Mutating a minibinder against CutA

The target was the periplasmic divalent cation tolerance protein CutA from Granulibacter bethesdensis.

Target sequence: MTEEKPVVVYATCADEEEARRIGRALIEACLAACVNMRPHTAIYRWNGQIEEGAEFGLLIKTTASQQEAAMALIRQMHSYELPGILCLHVAGGDPAYLQWICDNAGGQR

Starting binder sequence: SELRRRLEAMSNEELRAFILEMIREVERRLREAKERASGGDEEIKAEIERLEIALVILKVFYGHLEAGKFTESHRASAIQFLDSYLQ

Backbone model:
Amino acid sequence: MTEEKPVVVYATCADEEEARRIGRALIEACLAACVNMRPHTAIYRWNGQIEEGAEFGLLIKTTASQQEAAMALIRQMHSYELPGILCLHVAGGDPAYLQWICDNAGGQR
Amino acid sequence: SELRRRLEAMSNEELRAFILEMIREVERRLREAKERASGGDEEIKAEIERLEIALVILKVFYGHLEAGKFTESHRASAIQFLDSYLQ
Repeated sequence: MTEEKPVVVYATCADEEEARRIGRALIEACLAACVNMRPHTAIYRWNGQIEEGAEFGLLIKTTASQQEAAMALIRQMHSYELPGILCLHVAGGDPAYLQWICDNAGGQR
Repeated sequence: SELRRRLEAMSNEELRAFILEMIREVERRLREAKERASGGDEEIKAEIERLEIALVILKVFYGHLEAGKFTESHRASAIQFLDSYLQ
């Protein structure tokens, strides 16, 4: 409770429906305070070819204590064999917003 | 809620057992729904999706309980999920 630290988990999804399914599940499981969904174009090398495709990104506002469970949920639900899942440290931010993340990334106590 | 109060009164050991029973029940319902799905029924497909999502969430919490990694934050989250899911 004290010393809880906000983090952002970033995940890429194949499409909007997958991103929404995973995002809703994170909220339902009380493993994130907020999930932002964004379309993007990915450019990457795959099987020796440079590929370009539409994907959806998830920015998941959660905490250090929740991030392992959040990433486990994402991995279990993900359609990709090798999903992009990163945990990003928050170097700083608006104190009220950082506190809001910490207060709202879990179940009601 | 009455359910929430009962969940909050459980030890982590009791909660682990409750979650395991929930996993077994959801798995049973999932098998039955998949048997009925041969005709392409959209209502059954939606039920299967809801059951699959619940199962993943339950298994994540159960795994943390088994591994000894179940924090007070995880406990609060699991109780909130269970209270909402079973209402």

All structures and binding outcomes described here were computed, and none was measured.

The first mutant changed histidine 64 to phenylalanine in binder helix 3 and serine 77 to asparagine in helix 4. It was predicted to be a far weaker binder than the starting design. His64 had rested against target Ala69, while Ser77 had hydrogen bonded to the target's Cys30 backbone and Gln66. The mutant could not be placed reliably, so its new contacts were unknown.

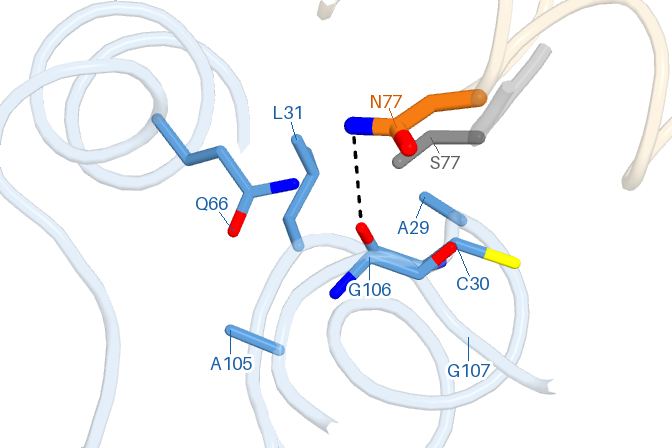
Serine 77 to asparagine, with the old side chain gray, the new one orange, and target residues including Cys30 and Gln66 blue. Throughout, dashed lines are the polar contacts of just the one model drawn; the text goes by what most predictions agree on, which may be fewer bonds.

Following serine 73 to tyrosine and serine 77 to tryptophan in helix 4, the modelled complex was less stable. Tyr73 traded a hydrogen bond to target Ser65 for contacts near the target's N terminus. Trp77 kept the bond to the target's Cys30 backbone but lost the one to Gln66. The binder shifted, perhaps to accommodate two large rings.

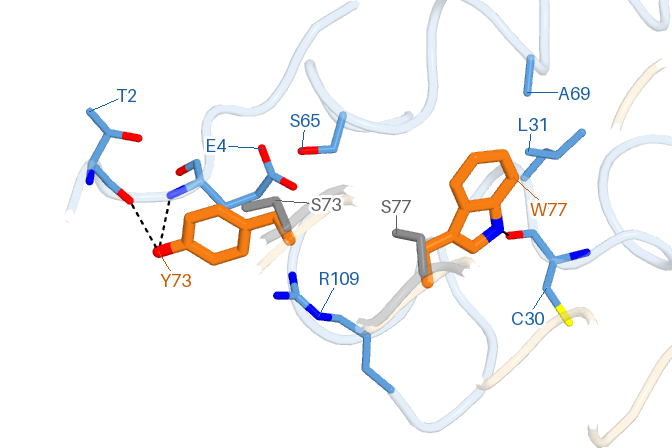
Serine 77 to tryptophan and serine 73 to tyrosine near target Thr2, Cys30 and Ser65, with the old binder overlaid on the new pose.

Versus the starting design, isoleucine 53 to glutamine with serine 77 to threonine was predicted to bind far worse. In helix 3, Ile53 had lain against target Arg21 and Met77. No dependable pose emerged. Glutamine adds polarity and threonine adds a methyl group beside the hydroxyl, and either might have spoiled the fit.

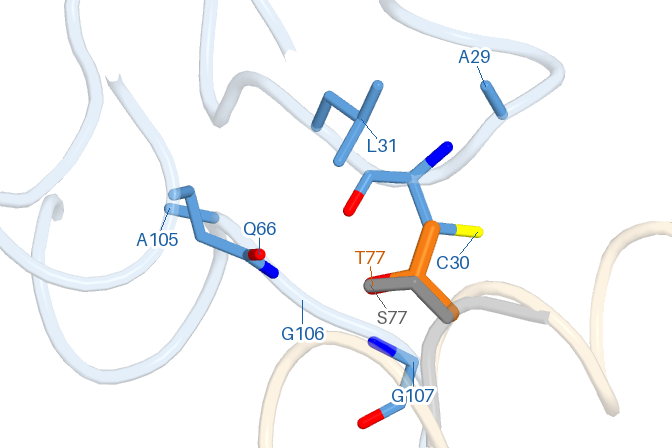
Serine 77 to threonine near target Cys30 and Gln66, with the mutant overlaid on the earlier pose.

Alanine 76 to glutamine and phenylalanine 81 to threonine, both in helix 4, gave a far weaker predicted binder. Ala76 had only grazed the target's C-terminal tail, whereas Phe81 had covered target Ala29. Losing that hydrophobic ring was a plausible cause, although the mutant's placement was too uncertain to tell.

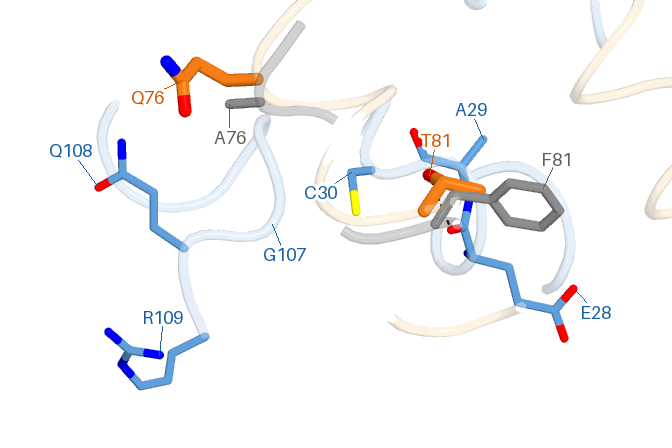
Phenylalanine 81 to threonine and alanine 76 to glutamine near target Ala29, Gly107 and Arg109.

After valine 60 to tryptophan and alanine 76 to aspartate, the computed complex was far less stable. Val60, in helix 3, had nestled among target Ala69, Ala72 and Leu73. Tryptophan may have been too large for that space, but no trustworthy pose was found, and the new negative charge could also have mattered.

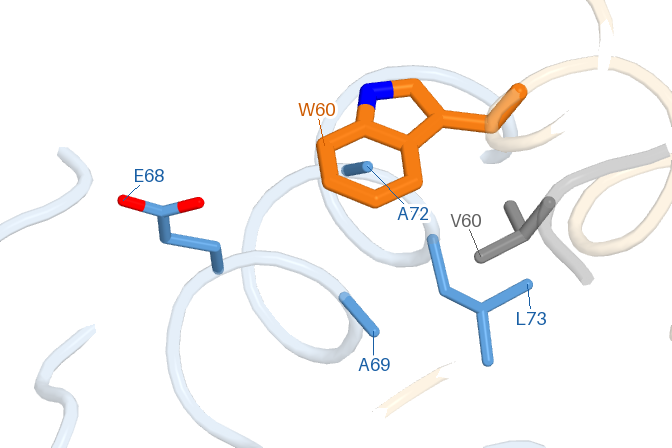
Valine 60 to tryptophan near target Ala69, Ala72 and Leu73.

Compared with the starting design, phenylalanine 61 to isoleucine, histidine 74 to tryptophan and alanine 76 to glycine were together predicted to bind far worse. In helix 3, Ile61 lost the ring's contacts with target Ala29 and Leu31. In helix 4, Trp74 touched target Leu31 and Ala69 but gave up a hydrogen bond to the Ser65 backbone. Glycine, which only brushed target Gly106, may also have loosened that helix.

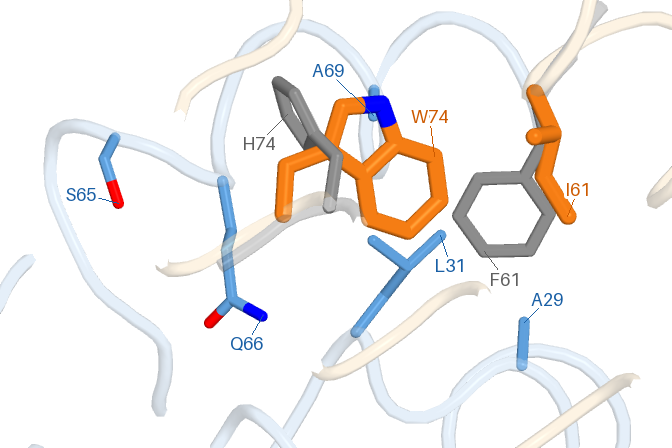
Histidine 74 to tryptophan and phenylalanine 61 to isoleucine near target Ala29, Leu31, Ser65 and Ala69.

The next mutant combined arginine 4 to histidine in helix 1, glutamate 49 to glutamine in helix 3 and glutamate 72 to tyrosine in helix 4. It was a far weaker binder in the prediction. Arg4's hydrogen bond to the target's Gln108 backbone disappeared, as did Glu49's salt bridge with target Arg21. None of the new residues made a lasting contact, so those losses apparently went uncompensated.

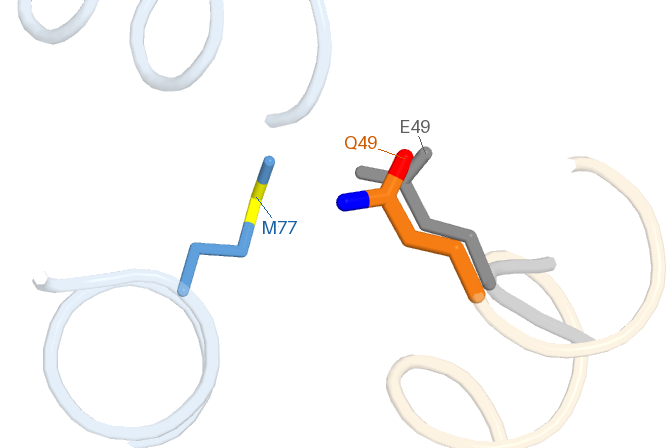
Glutamate 49 to glutamine with target Met77, the old binder overlaid on the new pose.

Following histidine 64 to leucine and alanine 76 to glutamine, the modelled complex was about equally stable, and the starting design was retained. Leu64 took over histidine's contact with target Ala69, while the binder's Gln76 found no regular partner. That glutamine was tolerated here suggested that removing Phe81 had caused the earlier loss.

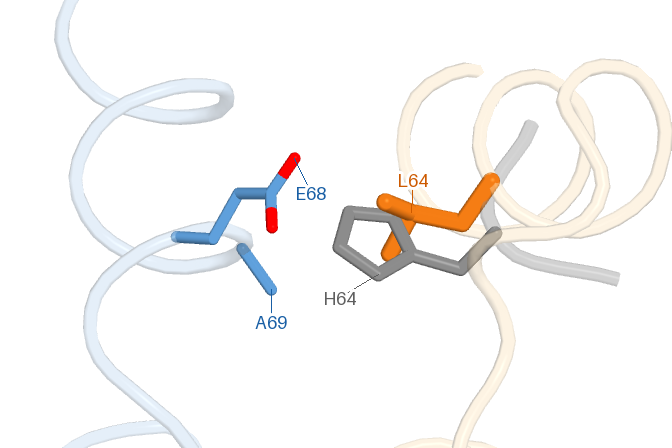
Histidine 64 to leucine beside target Glu68 and Ala69.

Against the starting design, a mutant with isoleucine 57 to leucine, histidine 74 to phenylalanine and glutamine 80 to threonine was predicted to bind far worse. The binder shifted, and Leu57 in helix 3 left target Ala25 and Ala29 for Leu31 and Ala69, keeping Leu73. In helix 4, Phe74 could not hydrogen bond to target Ser65, while Thr80 stayed against target Cys30. Isoleucine's shape may have mattered, but its effect was not isolated.

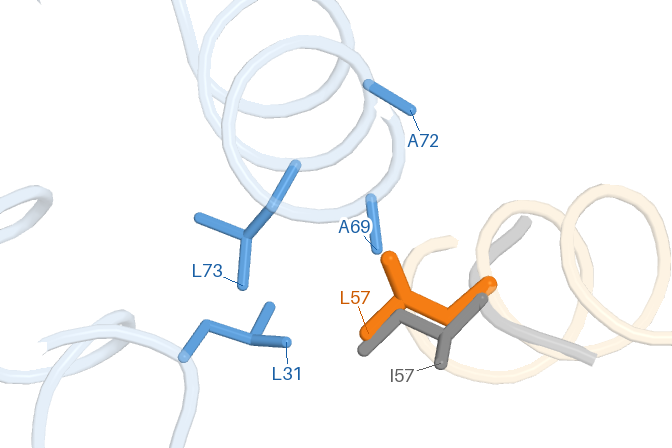
Isoleucine 57 to leucine near target Leu31, Ala69 and Leu73, with the old binder overlaid on the new pose.

Isoleucine 57 to phenylalanine, histidine 64 to tyrosine and serine 77 to leucine produced a far weaker predicted binder. It had no reliable pose to inspect. All three side chains grew, and leucine lacks serine's hydroxyl, so crowding and lost hydrogen bonding were both possible explanations.

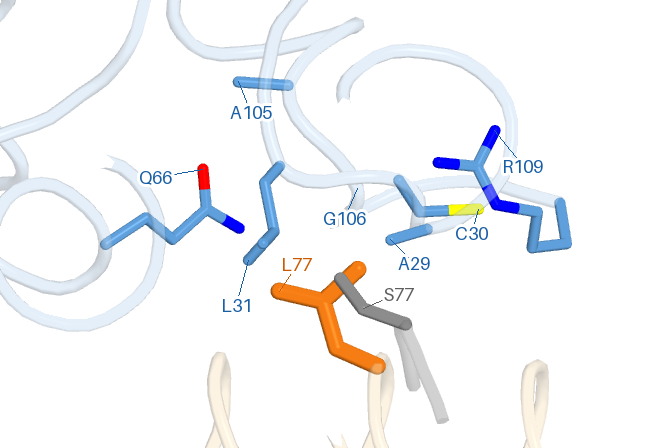
Serine 77 to leucine near target Cys30, Leu31 and Gln66.

With isoleucine 53 to methionine, histidine 64 to leucine and glutamate 72 to tyrosine, the computed complex was about as stable as before, and the mutations were not kept. Met53 lay against target Arg24, Ala25 and Glu28 instead of Arg21 and Met77, possibly an even trade. Leu64 again met target Ala69, and Tyr72 only skimmed target Arg109.

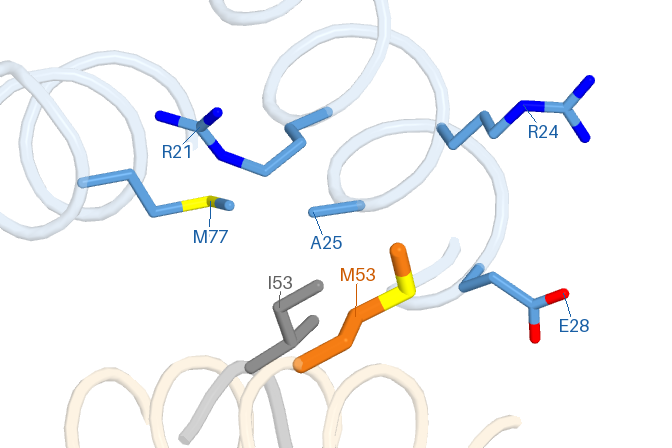
Isoleucine 53 to methionine among target Arg21, Arg24, Ala25, Glu28 and Met77.

Versus the starting design, valine 56 to alanine with serine 73 to alanine and alanine 76 to arginine was predicted to bind worse. In helix 3, Val56 had pressed against target Leu73, Gln76 and Met77, a patch that alanine hardly reached. Ala73 lost the hydrogen bond to target Ser65 and met Gly106 and Gly107, while Arg76 bonded to the target's Arg109 backbone. The binder shifted, taking Val60 away from target Ala69 and Ala72, which may have outweighed the new contacts.

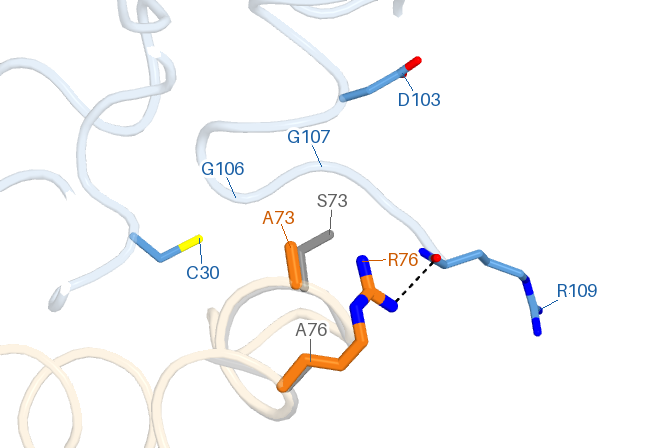
Serine 73 to alanine and alanine 76 to arginine near target Gly106, Gly107 and Arg109, with the old binder overlaid on the new pose.

Another mutant combined valine 56 to alanine, histidine 74 to methionine and glutamine 80 to histidine. It was the stronger predicted binder and became the best design so far, carrying all three mutations forward. Ala56 kept contact with target Met77. Met74 exchanged the hydrogen bond to target Ser65 for packing against Ala69, a natural partner for a flexible, nonpolar side chain. His80 retained contact with target Cys30 and Gly107 and added a hydrogen bond to the Gly107 backbone. The backbone of binder Ser73 also bonded to target Gln66. No single mutation could be credited.

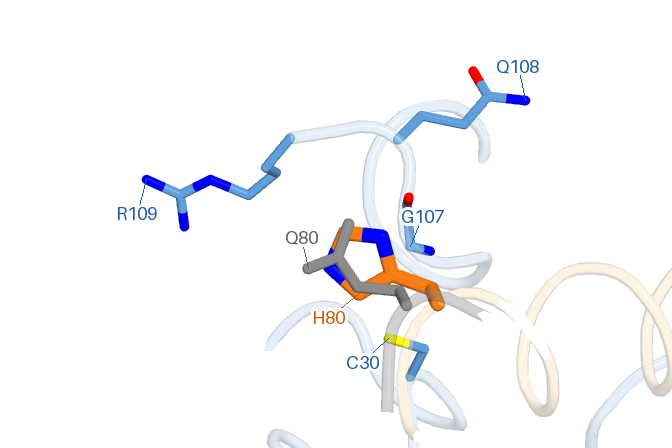
Glutamine 80 to histidine near target Cys30 and Gly107.

Following isoleucine 53 to glutamine and alanine 56 to phenylalanine in this new design, the modelled complex was less stable. Gln53 still touched target Ala25, but both it and binder Glu49 ceased to pack against target Arg21. Phe56 reached target Gln76 as well as Met77, apparently too little to compensate.

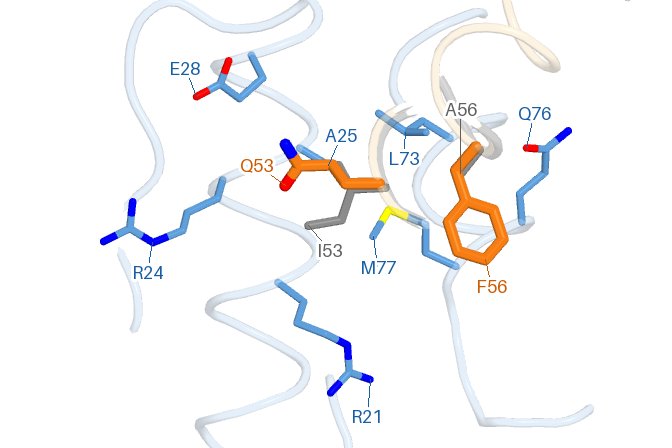
Isoleucine 53 to glutamine and alanine 56 to phenylalanine near target Arg21, Ala25, Gln76 and Met77.

Versus the best design so far, histidine 64 to leucine with phenylalanine 70 to leucine was predicted to bind better, and both mutations were carried forward. Leu64 kept the contact with target Ala69, while position 70, in the loop before helix 4, had no persistent target contact before or after. Elsewhere, binder Thr71 and Ser77 gained hydrogen bonds to the backbones of target Ser65 and Gly107, respectively. Val60 exchanged target Ala69 for Gln76, and Ser73's backbone bond to target Gln66 was lost. Since Leu64 had appeared in two neutral mutants, the gain may have involved the loop settling differently, or cooperation with the mutations already kept.

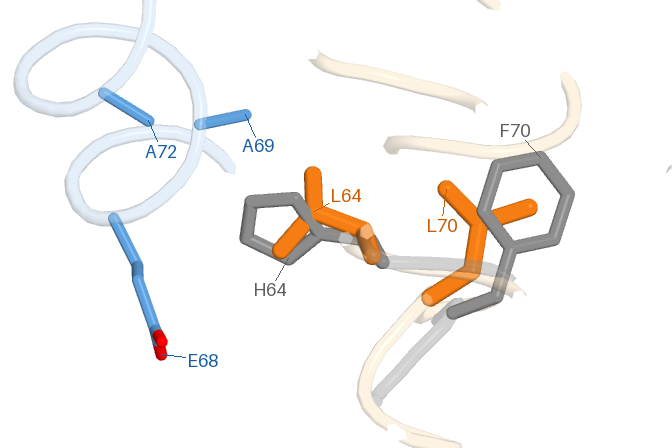
Histidine 64 to leucine and phenylalanine 70 to leucine with target Glu68, Ala69 and Ala72.

Lysine 59 to histidine and methionine 74 to histidine were introduced into the updated design, giving a far weaker predicted binder. In helix 3, Lys59 had lain along target Gln76, which the shorter histidine scarcely reached. His74 regained its bond to the target's Ser65 backbone and touched Ala69, but binder Thr71 and Leu64 lost those same partners. Histidine may have competed with its neighbours.

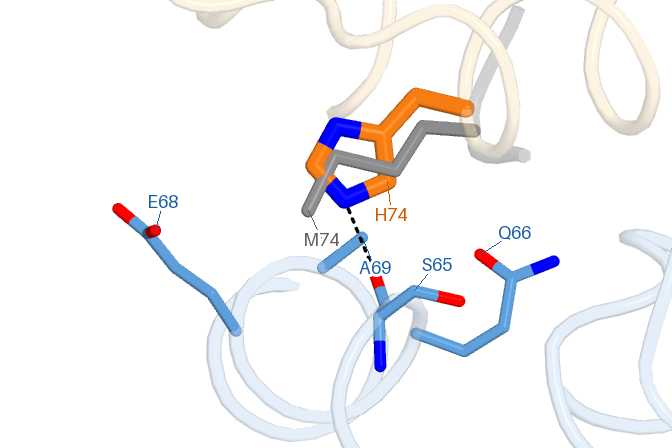
Methionine 74 to histidine near target Ser65 and Ala69.

After valine 60 to serine, phenylalanine 61 to tryptophan and leucine 64 to tyrosine, the computed complex was far less stable. Trp61 and Tyr64 kept their predecessors' partners, but small, polar Ser60 gave up most of valine's contact with target Ala72, Leu73 and Gln76, a likely cost. The binder loop also lost Lys69's salt bridge to target Glu68 and Thr71's bond to target Ser65.

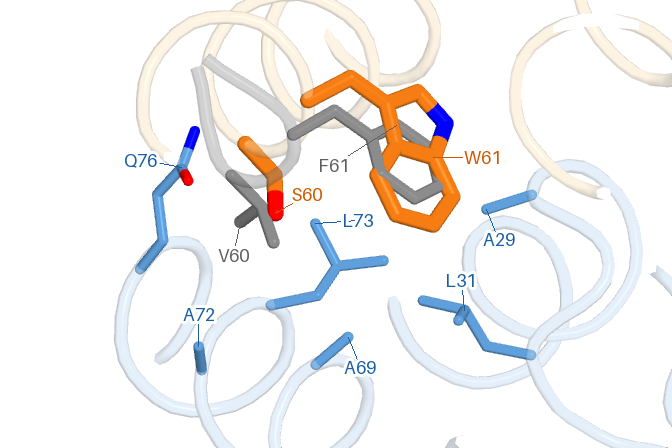
Valine 60 to serine and phenylalanine 61 to tryptophan near target Ala29, Leu31, Leu73 and Gln76.

Compared with the best design so far, glutamate 52 to arginine with valine 60 to isoleucine and leucine 64 to tyrosine was predicted to bind worse. Position 52, in helix 3, remained without a steady partner, and Ile60 preserved valine's contacts. Tyr64 leaned on target Glu68 as well as Ala69. The binder lost Lys69's salt bridge and the bonds from Thr71 and Ser77 to target Ser65 and Gly107. This mutant and the previous one shared Tyr64 and both loop losses, suggesting that tyrosine disturbed the loop.

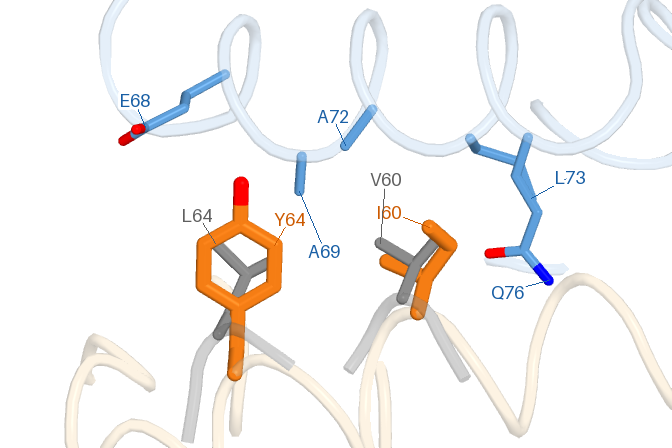
Valine 60 to isoleucine and leucine 64 to tyrosine near target Glu68, Ala69, Ala72 and Leu73.

The best design overall carried valine 56 to alanine, histidine 64 to leucine, phenylalanine 70 to leucine, histidine 74 to methionine and glutamine 80 to histidine. It was predicted to bind far better than the start, with a confidently modelled interface.

Final binder sequence: SELRRRLEAMSNEELRAFILEMIREVERRLREAKERASGGDEEIKAEIERLEIALAILKVFYGLLEAGKLTESMRASAIHFLDSYLQ

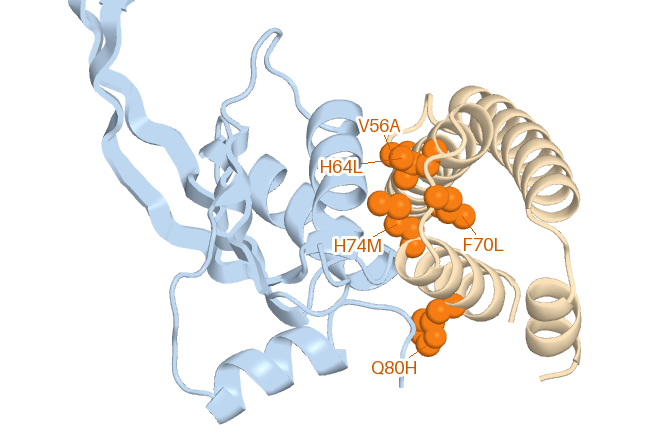
The final complex, with the target pale blue, the binder pale orange and the side chains that differ from the start as orange spheres.

The predictions favored a largely hydrophobic face on binder helix 3: Ile53 and Ile57 over target Ala25, Phe61 over Ala29 and Leu31, and a compact Val60 against Ala72, Leu73 and Gln76. Alanine sufficed at binder position 56 in the final combination, and the long Lys59 reached target Gln76. Nonpolar Leu64 and Met74 shared target Ala69, while Phe81 added a ring over target Ala29.

Around that patch, the favored design used polar contacts. Binder Lys69 paired with target Glu68, Thr71 and Ser73 bonded to target Ser65, and small Ser77 bonded to target Cys30, Gln66 and Gly107, with His80 packed alongside. Binder Glu49 ended up near the like-charged target Glu17, so its original salt bridge was apparently dispensable.

The predictions disfavored larger residues at binder position 77, glutamine at 53, tryptophan or serine at 60, phenylalanine or tyrosine at 64, and loss of the rings at 61 or 81. Because mutations always came in groups, these preferences remained inferences. Mutants that shifted the binder all fared worse despite their new contacts, so the predictions favored refining the fit within the existing pose.